# Substitutions in a minibinder against the ribosomal processing cysteine protease Prp

Target sequence: MITAKFKKKNNQIYWYQVNGHAGFANIGNDIVCAGVSALYITVTNALLSFGKTFERDEGYFILDPTDKELASLKILYDGIVSIAEQYPEHVKVEE

Starting binder sequence: MSLKEKLIKSYNKLQKIVIDQIDKGEEEPAKKLATALEAILKLIKLLFGDDDDFKLFDPSELKEDPEKYKKMVEEARKQ

Predicted starting complex, target first:
Amino acid sequence: MITAKFKKKNNQIYWYQVNGHAGFANIGNDIVCAGVSALYITVTNALLSFGKTFERDEGYFILDPTDKELASLKILYDGIVSIAEQYPEHVKVEE
Amino acid sequence: MSLKEKLIKSYNKLQKIVIDQIDKGEEEPAKKLATALEAILKLIKLLFGDDDDFKLFDPSELKEDPEKYKKMVEEARKQ
């Protein structure tokens, strides 16, 4: 089971964590988890490249987000929430 | 490798998994990747806009007709 955690301040995500993913290497064992892992890794790579995202408390902290970070985080959040709604036995979202 | 190239590579890798599942007759497992594909495509379009790389496929079709989705992707790859 994947657990995704999001922390918000003033309705903006400032920290997130995705635990329990096995990356692309375990795609044959749990395809839903592979999809979540791909989305998480891809958005995280983009956020890290923007230079305002840092590893903190076993997750990722976003400092002074601009519209680009906020939109990228919304894509991640909305995508994971949608997957968790479809496959609640595979993915859980905590806020 | 540029950020754009990294994101497209991630998209293509996930799409290959979808196509491989459809080829094995595993259409229901393949459909389970549709939301992640759609989200990654949204990210690429957000950051780099619409260009030729994004007009080559429509991941929304995957949920409705995986075989049609496969044919669309195969046609796009031949260009």

The site on Prp is mostly helical and largely hydrophobic. It runs from target Phe24, Ile31 and Tyr87, past Ala38, Leu39 and Thr42, to Phe50 and Lys68. The 79-residue binder covers it with helices 1 and 2.

All structures and binding effects described here are computed predictions, not measurements. Each variant is compared with the parent, the best design up to that point.

## K32H, L33M and L46F

This mutant should bind Prp more avidly than the parent. On binder helix 2, Lys32 rests against target Ile31, Val32 and Tyr87, whereas His32 hydrogen-bonds to Gln86 and Tyr87. Binder Met33 keeps the leucine's contact with target Ile31 and reaches Ile83, and binder Phe46 exchanges target Ile75 for Lys68. These gains appear to outweigh losses that include the hydrogen bond from binder Thr35 to target Gln86. All three substitutions are carried forward.

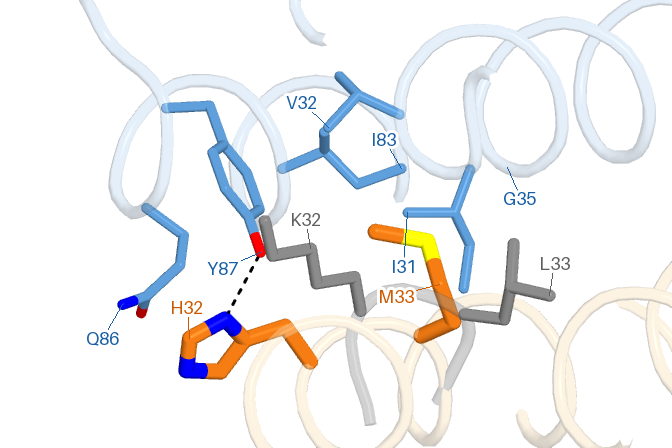
K32H and L33M near target Ile31, Ile83, Gln86 and Tyr87, with old side chains gray, new ones orange and target residues blue. These views use one predicted model apiece and draw its polar contacts as dashes; only those that persist from model to model count as bonds in the text.

## L3G and A30V

With L3G and A30V in place, predicted binding falls sharply, and no reliable complex is modelled. Glycine removes the side chain that binder Leu3 lays against target Asn45, Ala46 and Ser49. Valine adds bulk where binder Ala30 grazes target Ile31. Either could be responsible.

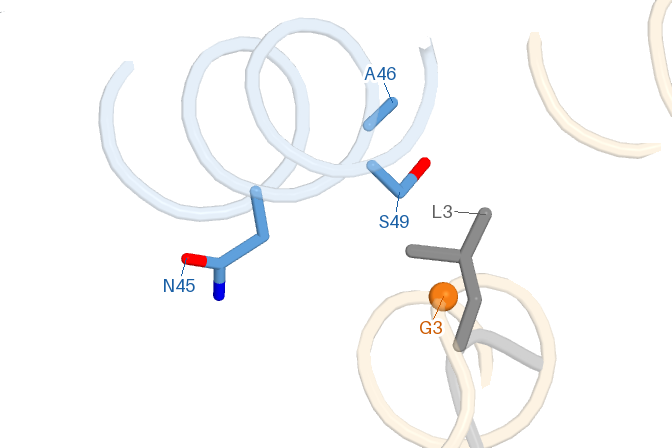
L3G beside target Asn45, Ala46 and Ser49.

## K42Y and L43W

Edited by K42Y and L43W, the binder is expected to bind far less strongly. Its placement becomes uncertain. In the parent, binder Lys42 leans on target Ile75, and binder Leu43 nestles among target Thr42, Val43, Ser72 and Ile75, where tryptophan may not fit.

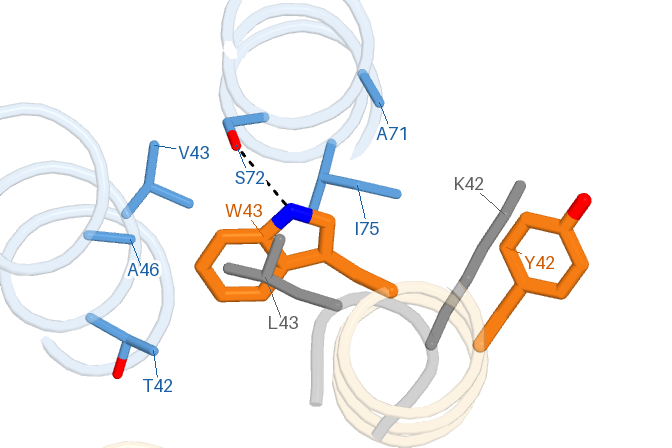
K42Y and L43W with target Thr42, Val43, Ser72 and Ile75.

## V18S, E28D and K42I

For predicted binding, this combination is strongly detrimental. Binder Val18 and Glu28 only brush target Ile31 and Tyr87, respectively, while K42I puts a branched, uncharged side chain beside target Ile75. Without a dependable model of the complex, the cause remains open.

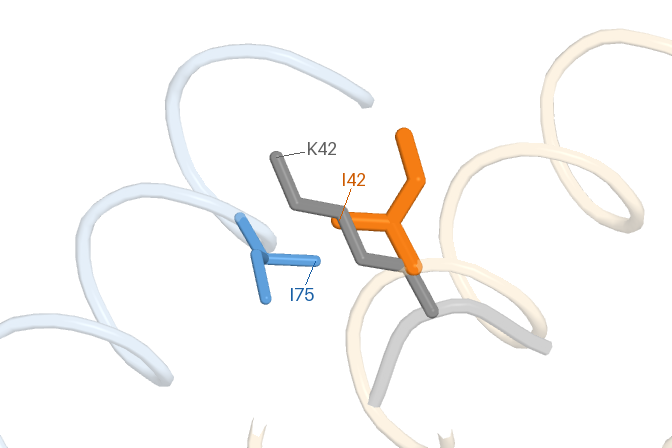
K42I next to target Ile75.

## L3F, K24E and M33Q

These substitutions are predicted to destabilize binding greatly. Binder Phe3 retains the leucine's partners, and Glu24 loses the lysine's marginal contact with target Asn29. Binder Gln33 hydrogen-bonds to the backbone of target Ile31 but gives up Ile83. A polar amide may suit this hydrophobic patch less well than methionine.

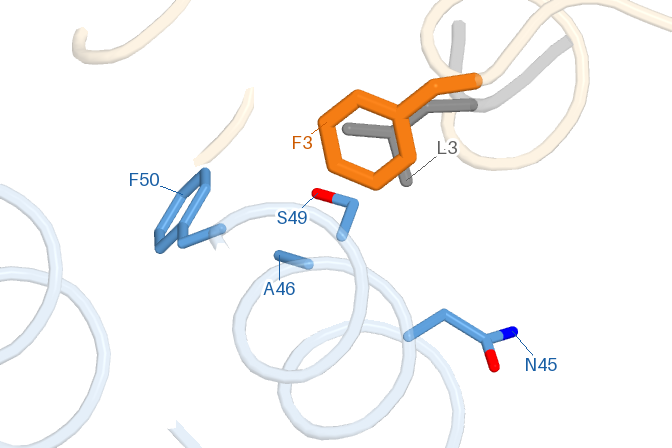
L3F with target Asn45, Ala46, Ser49 and Phe50.

## L14M and I40M

In this variant, the binder's modelled hold on Prp is much weaker. Binder Met14 meets target Ala34, Gly35 and Ala38 as leucine does, and binder Met40 adds target Leu39 to Ala38 and Thr42. The contacts do not explain the loss, although flexible methionines may fill this surface less snugly than branched side chains.

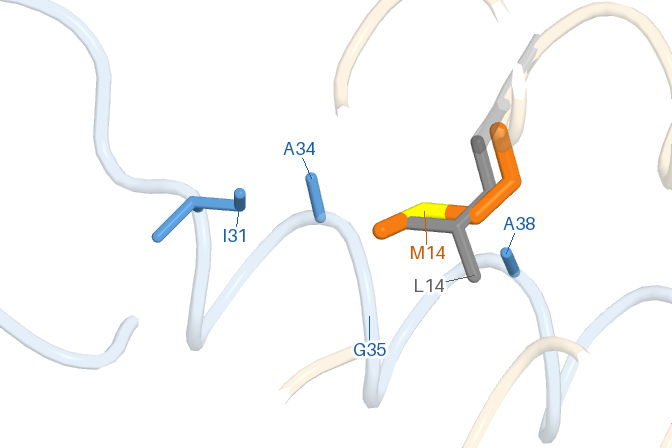
L14M facing target Ala34, Gly35 and Ala38.

## L3G, P29K and L43F

This mutant should bind far less avidly than the parent. Binder Gly3 loses the leucine's contacts, and position 29 shifts from target Phe24 to Ile31. Binder Phe43 keeps the leucine's neighbors and adds target Ala46, but binder Leu14 and Ile17 both lose target Ala34, suggesting that helix 1 is less well seated.

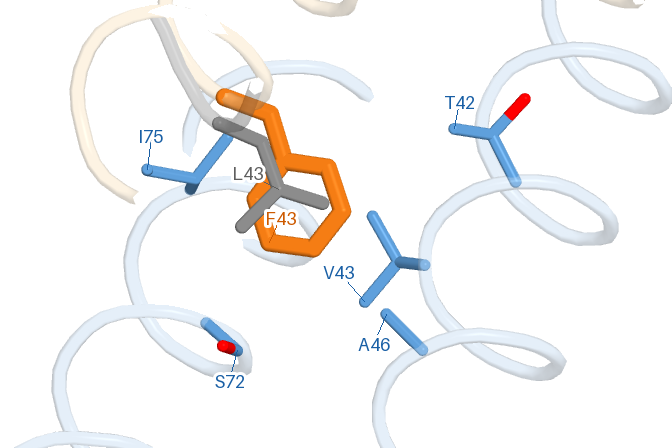
L43F among target Thr42, Val43, Ala46, Ser72 and Ile75.

## L3N and S10I

With L3N and S10I in place, computed binding falls. Binder Ile10 engages target Phe24, Ala38 and Ile41, where serine hardly reaches the surface. Binder Asn3, however, lets go of target Asn45, Ala46 and Ser49, which probably costs more than the isoleucine returns.

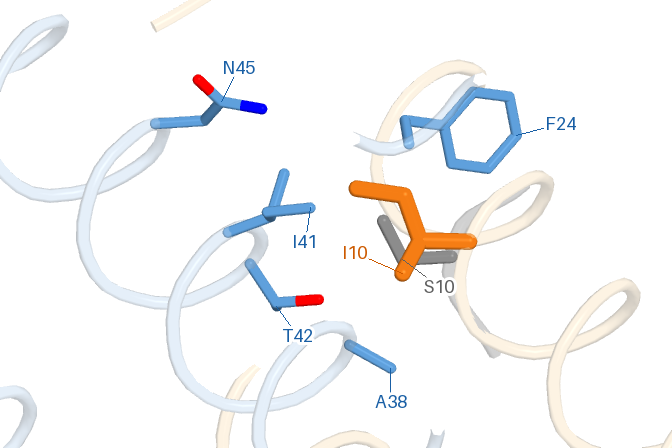
S10I near target Phe24, Ala38 and Ile41.

## V18T, P29V and M33D

With these substitutions, the binder is predicted to bind much less strongly. It adopts a different pose, in which binder Asp33 forms a salt bridge with target Lys68, far from the methionine's partners Ile31 and Ile83. Binder Val29 also lies near target Lys68, and binder Thr18 makes no lasting contact. A charge is plausibly unwelcome in the original hydrophobic patch.

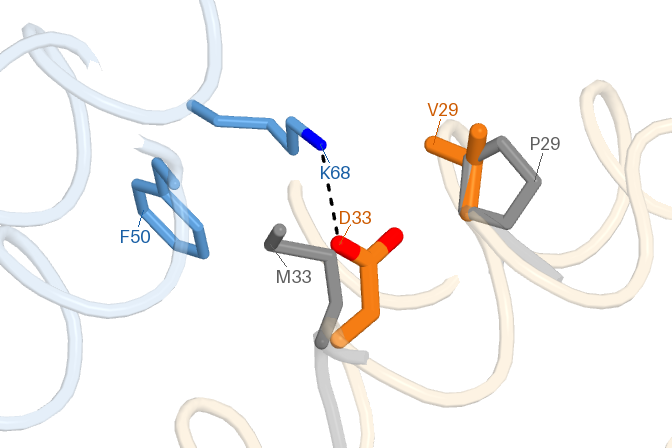
M33D and P29V with target Phe50 and Lys68, the parent superposed on the variant's pose.

## I17V and A39L

For predicted binding, this pair is beneficial. Binder Val17 preserves the isoleucine's contacts with target Ile31 and Ala34. On helix 2, binder Ala39 scarcely reaches Prp, whereas leucine extends to target Ile75 and Asp78. Filling that space may explain the gain, even as binder Leu43 loses target Thr42 and Val43, but neither substitution is tested alone. Both pass into the new parent.

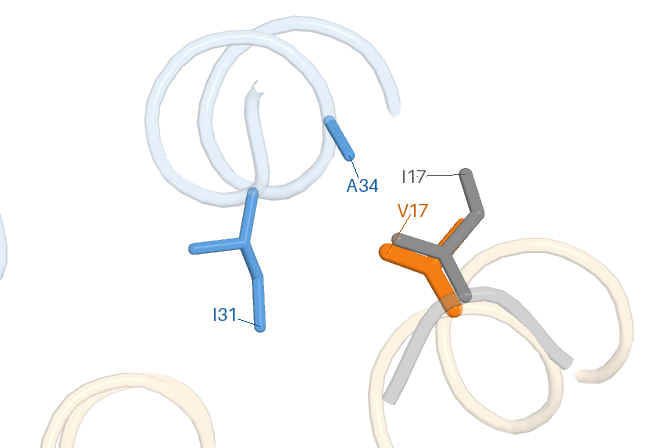
I17V beside target Ile31 and Ala34.

## K13E and T35V

This pair is predicted to be roughly neutral for binding. Binder position 13 has no persistent target contact with either charge. Binder Val35 sits against target Ser82 like the similarly shaped threonine, so the hydroxyl seems dispensable. The parent is retained.

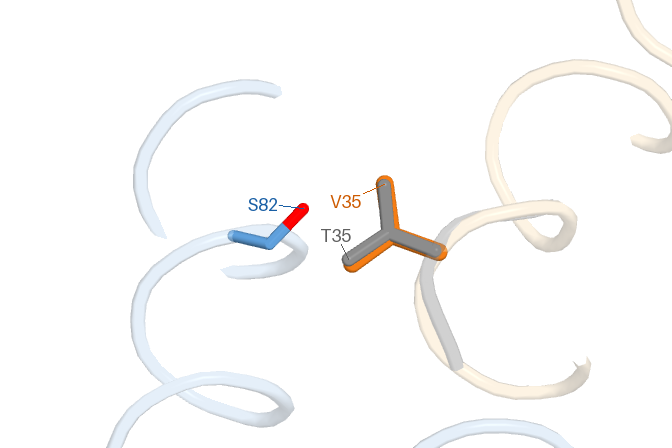
T35V next to target Ser82.

## S10N, H32T and F46Y

In this variant, the predicted hold on Prp is essentially unchanged. Binder Asn10 remains peripheral, and Tyr46 keeps an aromatic ring against target Lys68 and Ala71. Binder Thr32 still contacts target Gln86 and Tyr87 but hydrogen-bonds only to Tyr87, suggesting that the Gln86 bond is not essential. The parent stays.

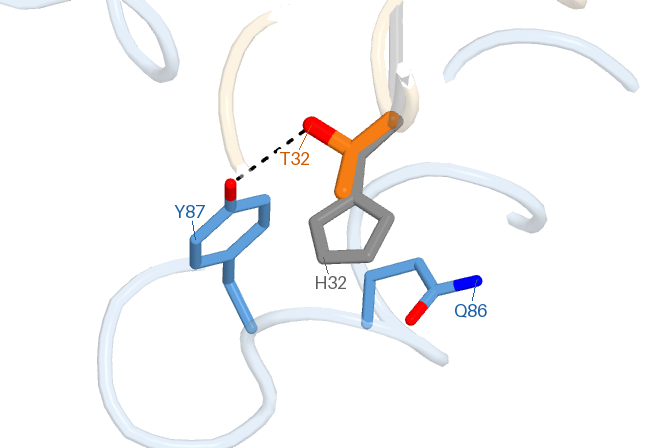
H32T with target Gln86 and Tyr87.

## L3A, K6R and A36N

This mutant should bind much less avidly than the parent. Binder Ala3 keeps only a glancing contact with target Ser49, while binder Arg6 settles against target Asn45. Binder Asn36 retains target Leu39, adds Ile83 and hydrogen-bonds to the Gly35 backbone. Losing the leucine and placing an amide among hydrophobic residues may both be costly.

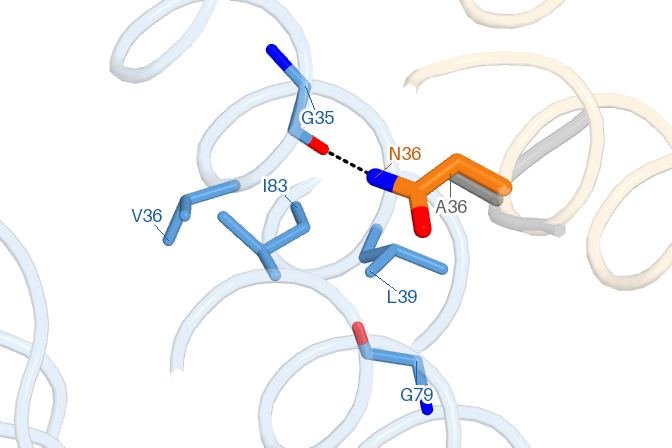
A36N among target Gly35, Leu39 and Ile83.

## H32Y and L43A

With H32Y and L43A in place, expected binding drops steeply, and the binder cannot be placed reliably. Alanine probably leaves a gap where binder Leu43 meets target Ser72 and Ile75. Tyrosine may also be too large for the histidine's position by target Gln86 and Tyr87.

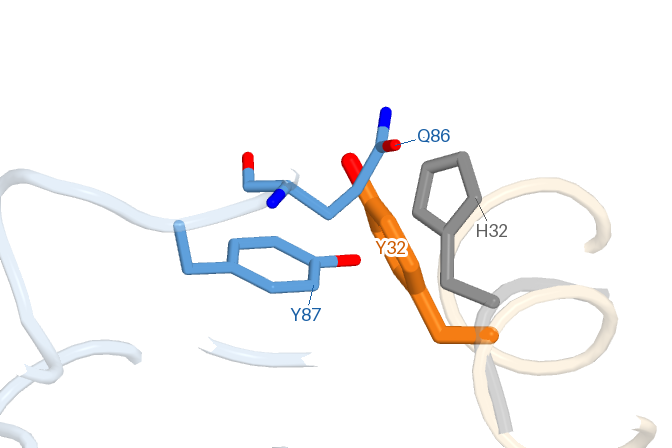
H32Y near target Gln86 and Tyr87, the variant superposed on the parent's pose.

## K6R and E28D

Edited by K6R and E28D, the binder is predicted to bind about as strongly as the parent, which is kept. Both substitutions conserve charge, and the side chains still only skim target Asn45 and Tyr87, respectively. Their accompanying substitutions therefore probably caused the losses in earlier variants that carry them.

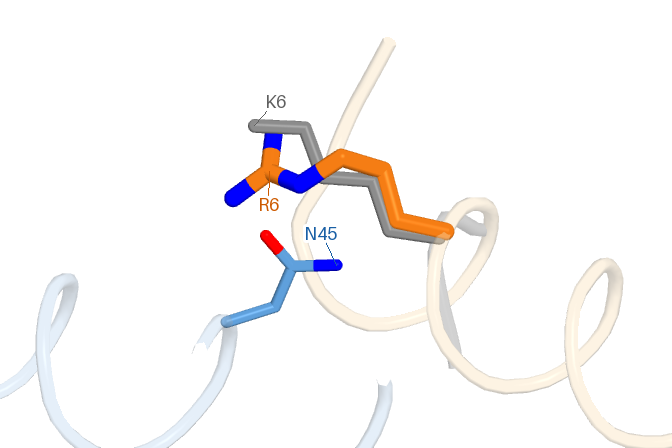
K6R beside target Asn45.

## K6G, L14V and Q21I

For computed binding, this set is highly detrimental, and no trustworthy complex emerges. Valine may fall short of target Ala34, Gly35 and Ala38, which binder Leu14 covers. Replacing binder Gln21 alters a contact with target Ile31, and glycine could loosen helix 1.

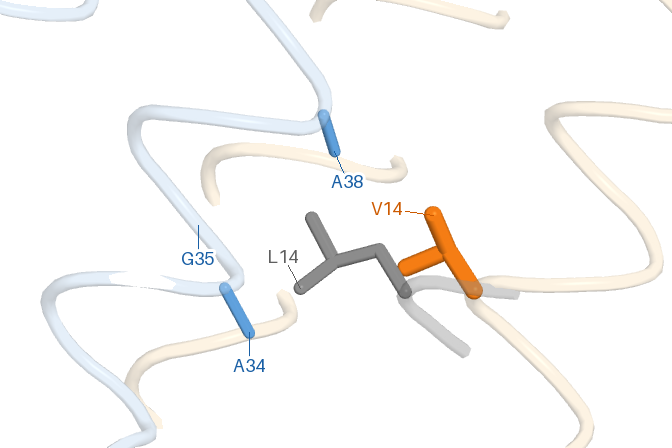
L14V facing target Ala34, Gly35 and Ala38.

## V17Y and A30R

This pair is predicted to be severely destabilizing for binding. Binder Val17 lies against target Ile31 and Ala34, and binder Ala30 borders the same isoleucine. Much larger side chains could crowd it, although the modelled complex is too uncertain to confirm this.

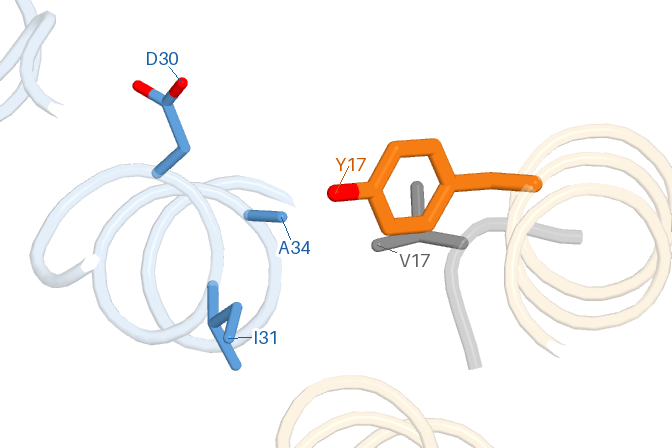
V17Y near target Asp30, Ile31 and Ala34.

## V17I, V18F and A36I

In this variant, the expected hold on Prp is far weaker, with no well-defined binding arrangement. Binder Ile17 is accommodated in earlier parents, so suspicion falls on the added bulk of binder Phe18, near target Ile31, or binder Ile36, where alanine already meets target Leu39.

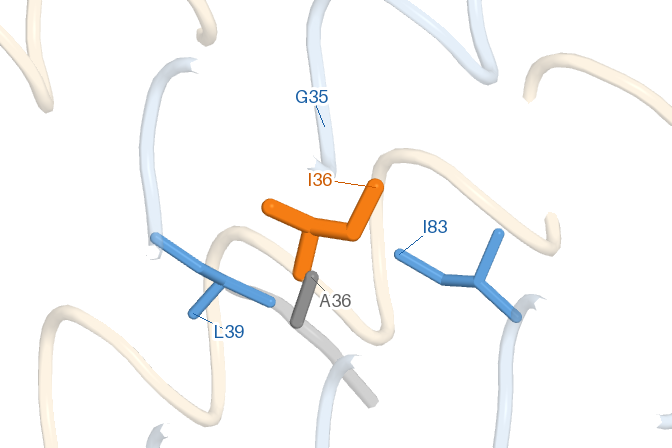
A36I with target Gly35, Leu39 and Ile83.

## The final design and what Prp favors

The best design carries I17V, K32H, L33M, A39L and L46F, and is predicted to bind better than the start, with a confidently modelled interface.

Final sequence: MSLKEKLIKSYNKLQKVVIDQIDKGEEEPAKHMATALELILKLIKFLFGDDDDFKLFDPSELKEDPEKYKKMVEEARKQ

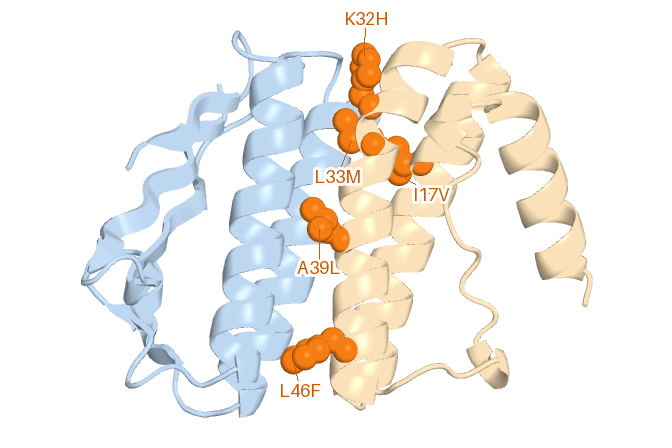
The final complex, with Prp pale blue, the binder pale orange and side chains that differ from the start as orange spheres.

The predictions favor a closely fitted hydrophobic face across both binder helices, although preferences at single positions are inferred from combined substitutions. On helix 1, they favor Leu3 against target Ala46 and Ser49, Leu14 over target Gly35 and Ala38, and valine or isoleucine at position 17. On helix 2, they favor nonpolar Met33 by target Ile31 and Ile83, a small Ala36, Ile40 by target Thr42, and leucines at 39 and 43 around target Ile75. At the ends of the site, the favored designs offer target Tyr87 a hydrogen bond from binder position 32 and target Lys68 an aromatic ring from position 46.

Binder positions 6, 10, 13, 28 and 35 appear to tolerate some change. The predictions argue against replacing binder Leu3, Leu14 or Leu43, even with other hydrophobic residues, and against polar or charged residues at 33 or added bulk at 30 and 36. Variants that alter binder Val18 or Lys42 also fare poorly, for less clear reasons.